# Designing a minibinder against the toxin RelE

The target was the addiction module toxin RelE from unclassified Candidatus Omnitrophota.

Target sequence: MLNYYENFLVYKGAHYAVYFHAETKDSSIVNEYFERCDDVAQASLLFLVKTMADIGHIYNENKFRIEDRQNKIYCFKPREERFFCFFFTGKKIIITSAYTKKKQKLDRHELKKAIQIRREYSS

Starting binder sequence: RDEALALLRKLREQGLSLDEVLDYLHKRFPEVFLREQIAAQSPPDGSEDSEKRRAEEIRLYKEDEEEQ

A model of the two together, with the target as the first chain:
Amino acid sequence: MLNYYENFLVYKGAHYAVYFHAETKDSSIVNEYFERCDDVAQASLLFLVKTMADIGHIYNENKFRIEDRQNKIYCFKPREERFFCFFFTGKKIIITSAYTKKKQKLDRHELKKAIQIRREYSS
Amino acid sequence: RDEALALLRKLREQGLSLDEVLDYLHKRFPEVFLREQIAAQSPPDGSEDSEKRRAEEIRLYKEDEEEQ
């Protein structure tokens, strides 16, 4: 498996290092999504990422929770944005993909995208 | 807080990595990061069932990491 995510570090803390998934060494769709978010949403994600990376957990399920137990997909929930992620070997967290929540229920099509991305990290 | 947001945008425009921006903002505005950290650890309804559910989920982080 290629390690393109290493070019897209979000934050490295005492407990986890958090990265954006990257499709090539120079491009990451979820990073581009993040760059298009408004300033408040960007800051909200970064605070959650730093908390997770430094502390090792987020207790408030309105900010972070598991969304698919079978595939072990979790979600950072900054404002109305949803950033899917998974825990990867070596104390890493990989943010796979994101979308803006328009309905109260989680978007299952977007969850399926995150699952497919995680499968790229499995041998 | 508004000052932290404005500085975030300015630092990103100067080409700092996200990791560098977060470290700088934490040193400059430690009270903002403390407030956000507290909010991240406050359960939404405080019930015993909610607390047990959250504690159980947090235990899964290590299991999910180790399965890789």
């Amino acid at each position: 498996m290629l390690n393109y995510y290493e070019n897209f570090l979000v934050y490295k803390g005492a407990h986890y290092a958090v990265y954006f998934h990257a499709e090539t060494k120079d491009s990451s769709i979820v990073n581009e999504y993040f760059e298009r978010c408004d300033d408040v949403a960007q800051a909200s994600l970064l605070f959650l990422v730093k908390t997770m990376a430094d502390i090792g957990h987020i207790y408030n399920e309105n900010k972070f929770r598991i969304e698919d137990r079978q595939n072990k997909i979790y979600c950072f929930k900054p404002r109305e944005e949803r950033f899917f992620c998974f825990f990867f070997t070596g104390k890493k967290i990989i943010i796979t993909s994101a979308y803006t929540k328009k309905k109260q229920k989680l978007d299952r099509h977007e969850l399926k995208k995150a699952i497919q991305i995680r499968r790229e990290y499995s041998s | 807080r508004d000052e932290a947001l404005a500085l975030l945008r300015k630092l990103r425009e100067q080409g700092l990595s996200l990791d560098e921006v977060l470290d700088y903002l934490h040193k400059r505005f430690p009270e903002v990061f403390l407030r956000e950290q507290i909010a991240a650890q406050s359960p939404p309804d405080g019930s015993e069932d909610s607390e047990k559910r959250r504690a159980e989920e947090i235990r899964l982080y290590k299991e999910d990491e180790e399965e890789q």

Every structure and binding outcome described here was predicted by computation rather than measured.

## Round 1: D to Q at position 19, E to A at position 65

Taken together, these binder swaps appeared to favor predicted binding, and both were kept. The longer Q19 retained contact with target V10 and Y11 and added a hydrogen bond to the backbone of target K12. A65 gave up target K91 and settled against target Y16 and F87, aromatic neighbors suited to a nonpolar side chain. Either swap could have supplied the gain.

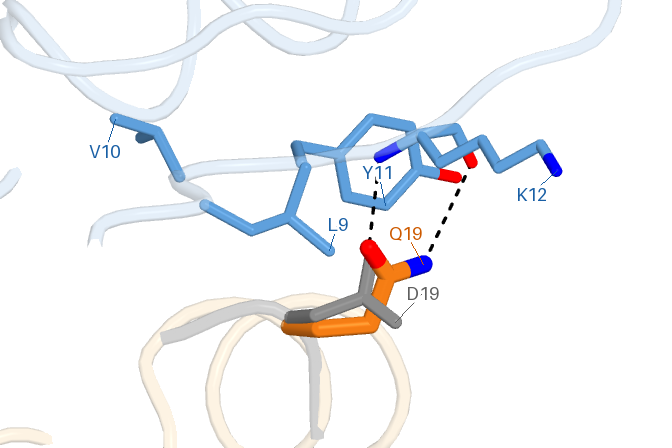
D to Q at position 19 beside target V10, Y11 and K12, with the old side chain gray, the new one orange and target residues blue. Throughout, dashed lines are the polar contacts of just the one model drawn; some don't hold up in repeat predictions, and the text doesn't count them.

## Round 2: L to E at position 22, E to P at position 57

E22 and P57 in the binder were expected to lower affinity sharply, and no reliable bound arrangement emerged. L22 had rested against target Y11, L46 and K50, while E57 had touched target R65 and I66. Burying a charge or placing proline in the fourth helix could each explain the loss.

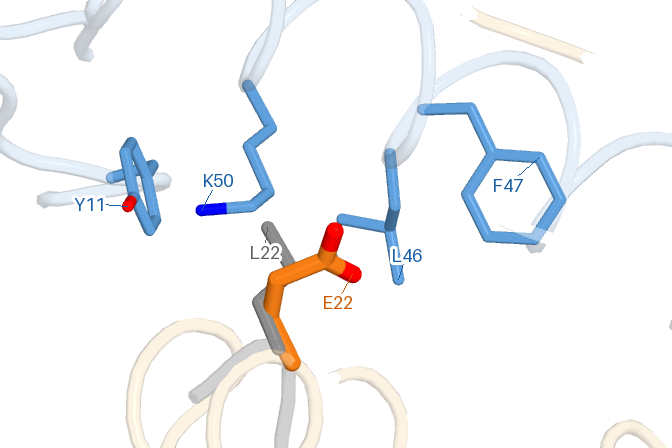
L to E at position 22, with target Y11, L46, F47 and K50.

## Round 3: R to L at position 9, Q to E at position 19, S to D at position 50

The binder received L9, E19 and D50, and the predicted consequence was impaired binding. L9 lost the arginine's salt bridge to target D39, E19 kept the glutamine's contacts, and position 50 lost only a marginal contact. All three swaps made the binder more negative, so charge may have contributed.

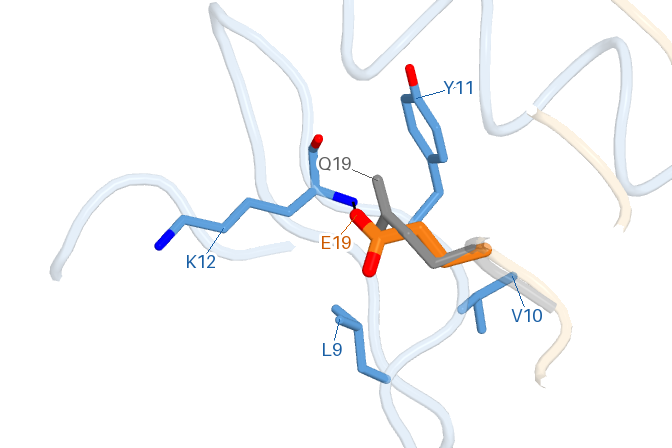
Q to E at position 19, with target L9 through K12.

## Round 4: A to L at position 4, L to Y at position 8

The variant with L4 and Y8 was predicted to be the stronger binder and became the running best. L4 reached target F47, whereas alanine had lacked a stable partner. Y8 exchanged the leucine's contact with target A43 for contacts with target Q42 and L46, including a hydrogen bond to Q42. Both larger side chains plausibly helped the first helix cover more surface.

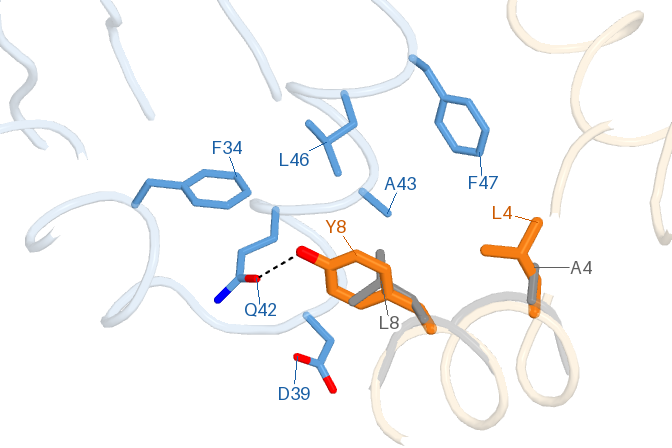
A to L at position 4 and L to Y at position 8, with target Q42, A43, L46 and F47.

## Round 5: H to N at position 26, Y to L at position 61

With N26 and L61 in place, modelled binding was maintained, and the running best stood. N26 still lay against target K50. L61 kept target F64, Y74 and F87 but lost M52, H57 and a hydrogen bond to I58, suggesting that a smaller hydrophobic group could serve this aromatic patch.

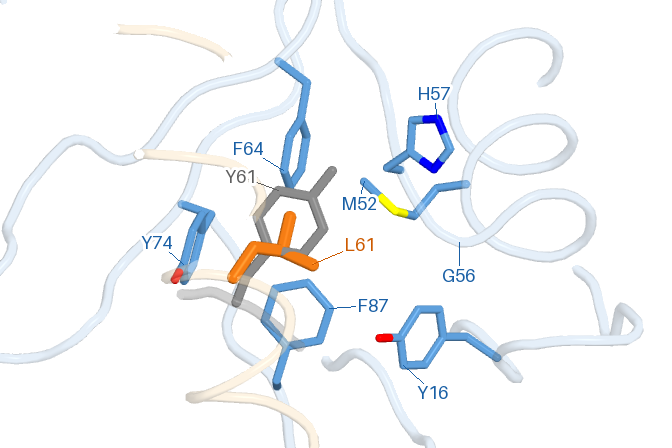
Y to L at position 61, with target M52, H57, F64, Y74 and F87.

## Round 6: Y to W at position 8, A to R at position 39, A to L at position 65

As a set, these swaps appeared to disfavor predicted binding. W8 kept the tyrosine's partners and added target F34 and D39, while R39 preserved a backbone hydrogen bond to target N60. L65 lost target F87, and nearby binder Y61 and Q68 also lost contacts. Extra bulk may have unsettled the binder's tail, although no swap was isolated.

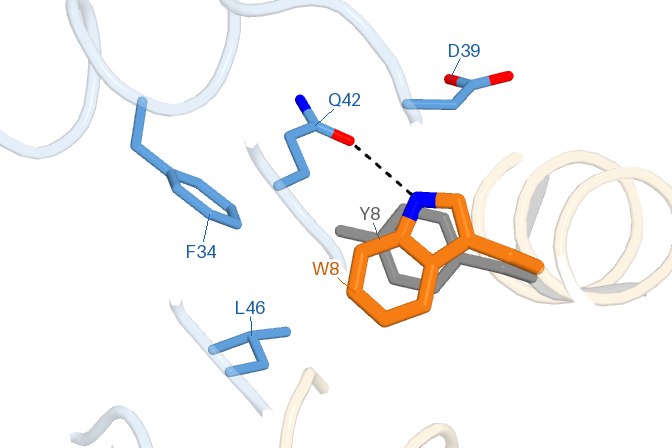
Y to W at position 8, with target F34, D39, Q42 and L46.

## Round 7: Q to T at position 41, L to D at position 60, Q to E at position 68

T41, D60 and E68 in the binder were expected to leave affinity intact and were not adopted. The shorter T41 lost hydrogen bonds to the backbone of target H57 and Y59. E68 withdrew from target F87 and F88 and only grazed T89, while position 60 stayed peripheral. New contacts, including binder A40 against target I58, may have compensated.

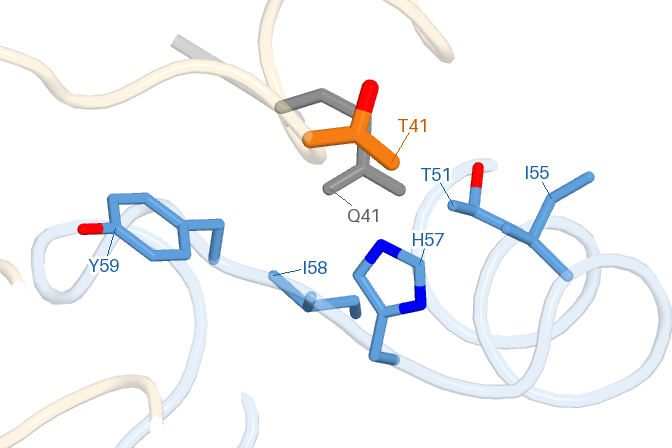
Q to T at position 41, with target T51, I55, H57 and Y59.

## Round 8: S to T at position 42, R to G at position 54

The binder was given T42 and G54, with no net effect on computed binding, so neither was kept. T42 bonded to target N60 through its backbone, as serine had. G54 surrendered hydrogen bonds to the backbone of target I58, Y59 and F64, implying that the well-connected arginine offered little net benefit.

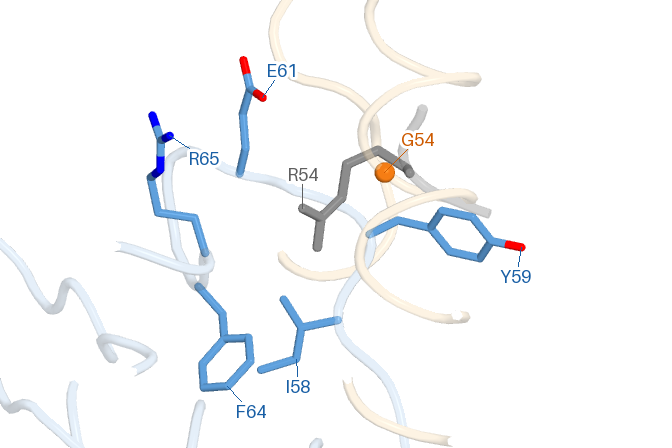
R to G at position 54, with target I58, Y59, E61 and F64.

## Round 9: L to Y at position 5, L to E at position 18, I to V at position 58

Built from the running best, this variant was predicted to be much the weaker binder. E18 kept target V10 but lost F34 and L46, a hydrophobic patch poorly suited to a carboxylate. Y5 hydrogen-bonded to target Q42 as binder Y8 lost that partner, and binder R12 lost its salt bridge to target E35. V58 retained target H57 and Y59, making the other swaps likelier causes.

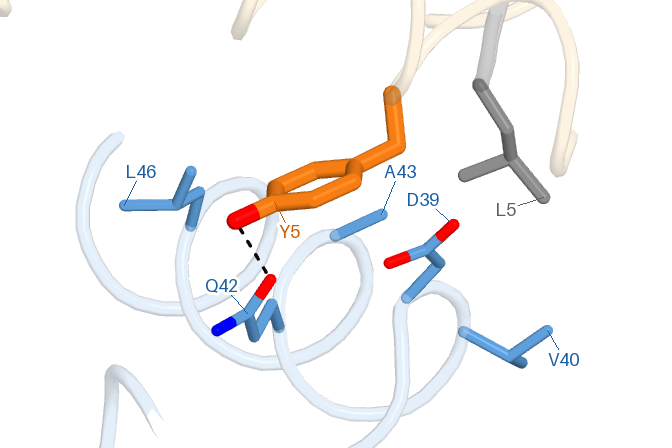
L to Y at position 5, with target D39, V40, Q42 and A43.

## Round 10: Q to L at position 41, Y to F at position 61

With L41 and F61 applied, binding was predicted to hold steady, and the running best was unchanged. L41 replaced hydrogen bonds to the target backbone with packing against target T51, I55 and H57. F61 kept the tyrosine's packing partners without its hydrogen bond to target I58, so the hydroxyl seemed dispensable.

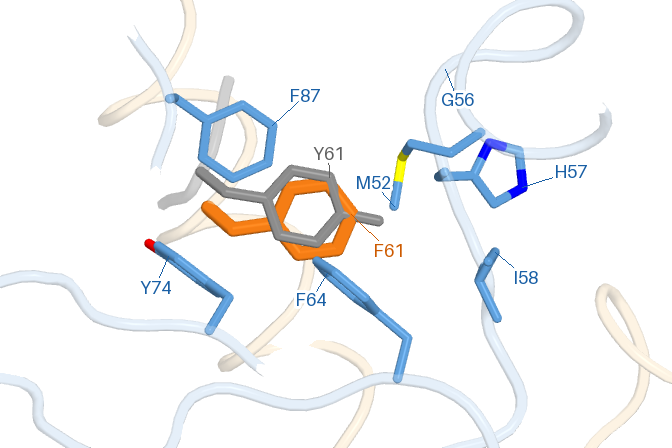
Y to F at position 61, with target M52, H57, I58, F64, Y74 and F87.

## Round 11: L to E at position 18, E to D at position 57, L to E at position 60

Together, these swaps appeared to disfavor predicted binding strongly. E18 stayed against target V10, F34 and L46, placing its charge among hydrophobic groups and near target E35. D57 left target R65 and I66, and both D57 and E60 formed salt bridges with target R69. A second large loss involving E18 pointed to that swap, without isolating it.

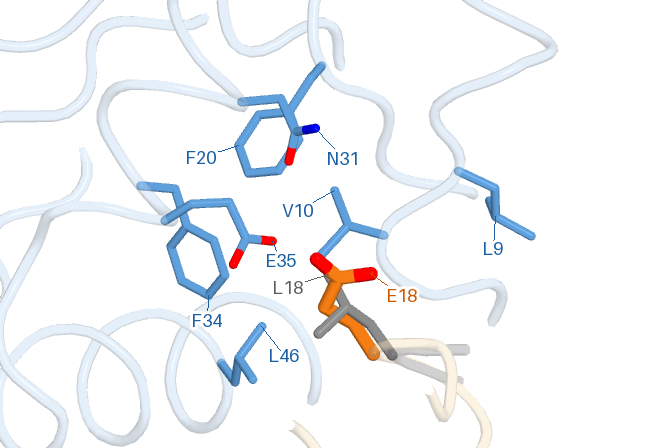
L to E at position 18, with target V10, F34, E35 and L46.

## Round 12: F to V at position 33, R to A at position 54

V33 and A54 in the binder were expected to preserve affinity and were not carried forward. V33 kept target K50 but lost F47, which binder L22 picked up, perhaps in compensation. A54 retained only target Y59, again suggesting that the arginine's hydrogen bonds were expendable.

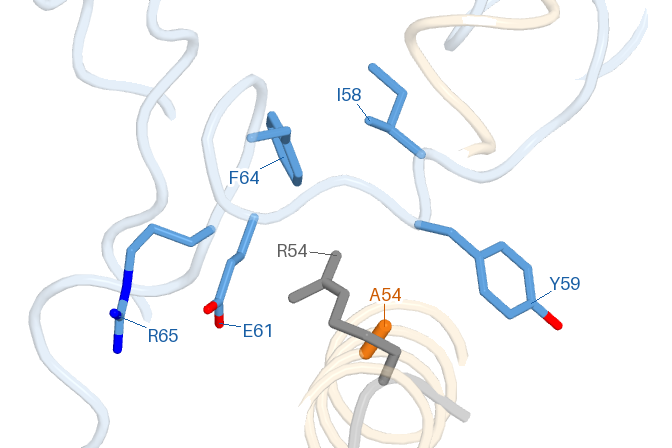
R to A at position 54, with target I58, Y59, E61 and F64.

## Round 13: Y to K at position 8, Q to L at position 19, E to F at position 67

The binder took on K8, L19 and F67; no net change in predicted binding followed, and none was retained. K8 lost target L46 but still hydrogen-bonded to Q42 and gained a salt bridge with D39. L19 stayed against target Y11, trading a bond to K12 for a backbone bond to V10. F67 lost the salt bridge to target K72. Gains and losses may have cancelled.

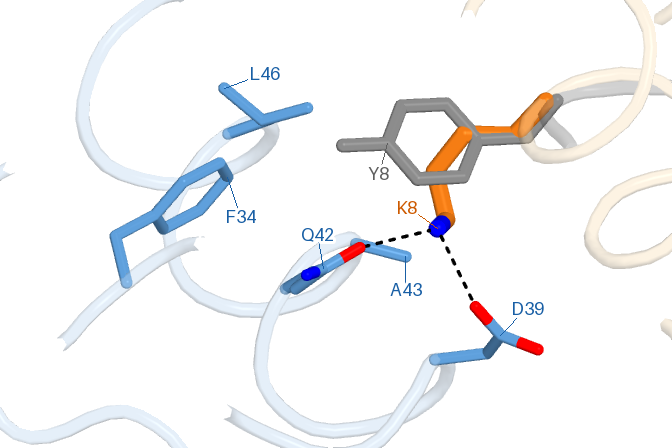
Y to K at position 8, with target D39, Q42, A43 and L46.

## Round 14: R to G at position 54, E to N at position 57

The variant with G54 and N57 was modelled as neither stronger nor weaker than the running best, which stood. Both positions lost hydrogen bonds to the target backbone, leaving G54 skimming target Y59 and N57 brushing target E61, R65 and I66. Neither original side chain seemed essential.

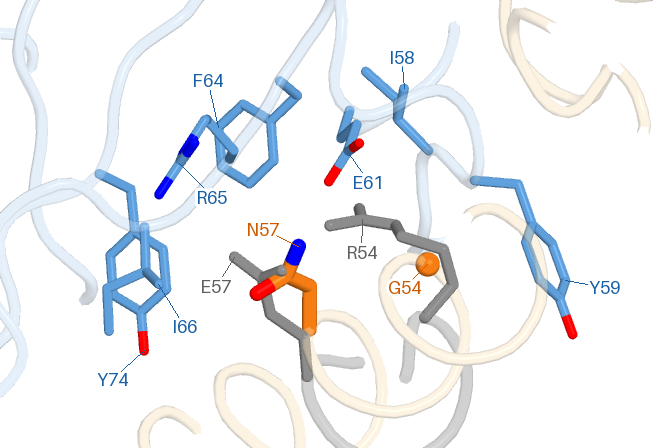
R to G at position 54 and E to N at position 57, with target Y59, E61, R65 and I66.

## Round 15: L to I at position 4, R to L at position 9, I to V at position 58

With I4, L9 and V58 introduced, predicted binding was maintained, and the swaps were set aside. I4 made only slight contact with target F47, and V58 kept target H57 and Y59. L9 touched target D39 without the former salt bridge, so losing that bridge alone probably did not explain round 3.

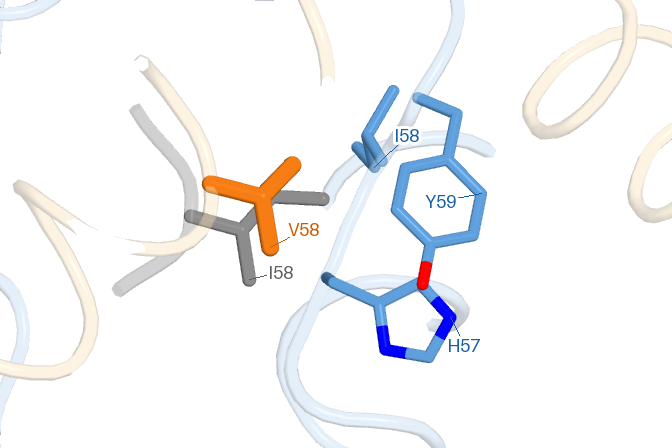
I to V at position 58, with target H57, I58 and Y59.

## Round 16: R to Y at position 9, E to M at position 36

Taken as a pair, these swaps appeared to disfavor computed binding. Y9 replaced the salt bridge to target D39 with packing, while M36 lay against target F47 as glutamate had. Because round 15 had tolerated losing the same bridge, the contacts did not fully explain the decline.

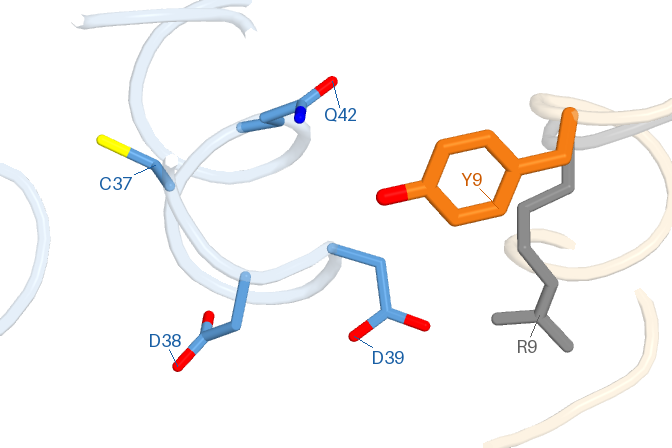
R to Y at position 9, with target D38, D39 and Q42.

## Round 17: S to T at position 42, R to A at position 54, Y to F at position 61

T42, A54 and F61 in the binder were expected to raise affinity, and all entered the running best. T42 kept its backbone bond to target N60, A54 retained only target Y59, and F61 shifted to lie against target Y16 and F87. Binder A40 and Q41 gained contacts with target I58 and H57, respectively. Each swap had appeared in a neutral variant, so the benefit may have depended on their combination.

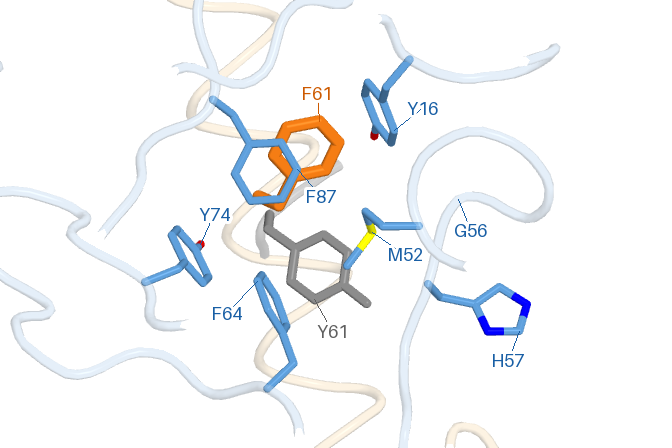
Y to F at position 61, with target Y16, M52, H57, F64, Y74 and F87.

## Round 18: H to E at position 26, F to V at position 33

The binder was changed to carry E26 and V33, with no net effect on predicted binding, and neither was kept. E26 added a salt bridge to its existing neighbor, target K50. V33 again lost target F47 as binder L22 gained it. The new charge pair may have added little or merely offset lost packing.

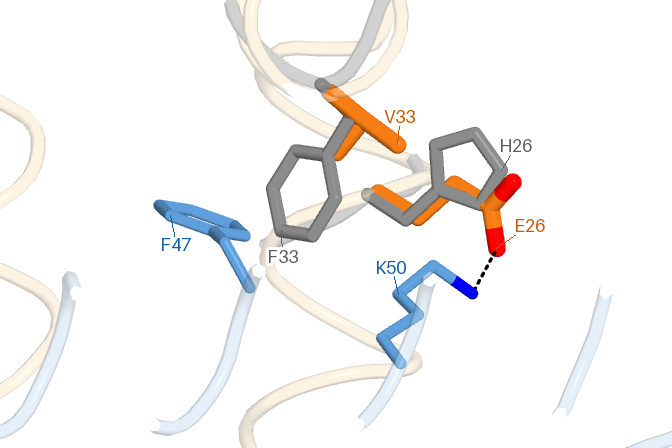
H to E at position 26 and F to V at position 33, with target F47 and K50.

## The final design

The best design came from round 17 and was predicted to bind far better than the start, with a confidently modelled interface. It carried L4, Y8, Q19, T42, A54, F61 and A65.

Final sequence: RDELLALYRKLREQGLSLQEVLDYLHKRFPEVFLREQIAAQTPPDGSEDSEKRAAEEIRLFKEDAEEQ

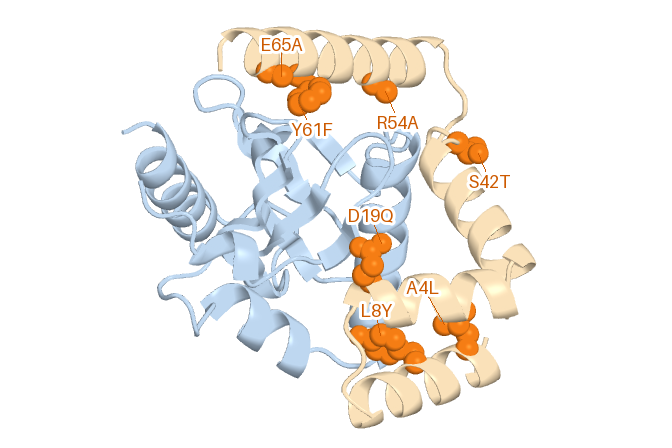
The final complex, with the target pale blue, the binder pale orange and side chains that differ from the start as orange spheres.

## What the predictions favored

The predictions favored hydrophobic coverage of target V10, Y11, F34, L46 and F47, supplied chiefly by binder L18, L22, L4, V32 and F33. At binder position 8 they favored tyrosine, which combined packing with a hydrogen bond to target Q42, though its gain came jointly with L4. Uncharged Q19 and small A65 were likewise favored as a pair.

Binder residues 39 to 42 held target H57 through N60 largely by backbone hydrogen bonds, and position 61 suited a hydrophobic side chain near target F87. Position 54 needed no long side chain, and alanine there did best alongside T42 and F61. Binder R9, R12, R53 and D64 formed salt bridges with target D39, E35, E61 and K72, respectively, but variants that added bridges brought no predicted gain.

The predictions argued most strongly against acidic residues at binder positions 18 and 22 and proline at 57, and less strongly against added bulk at 8, 39 and 65 together or Y9 paired with M36. Each of these cautions rested on combined swaps.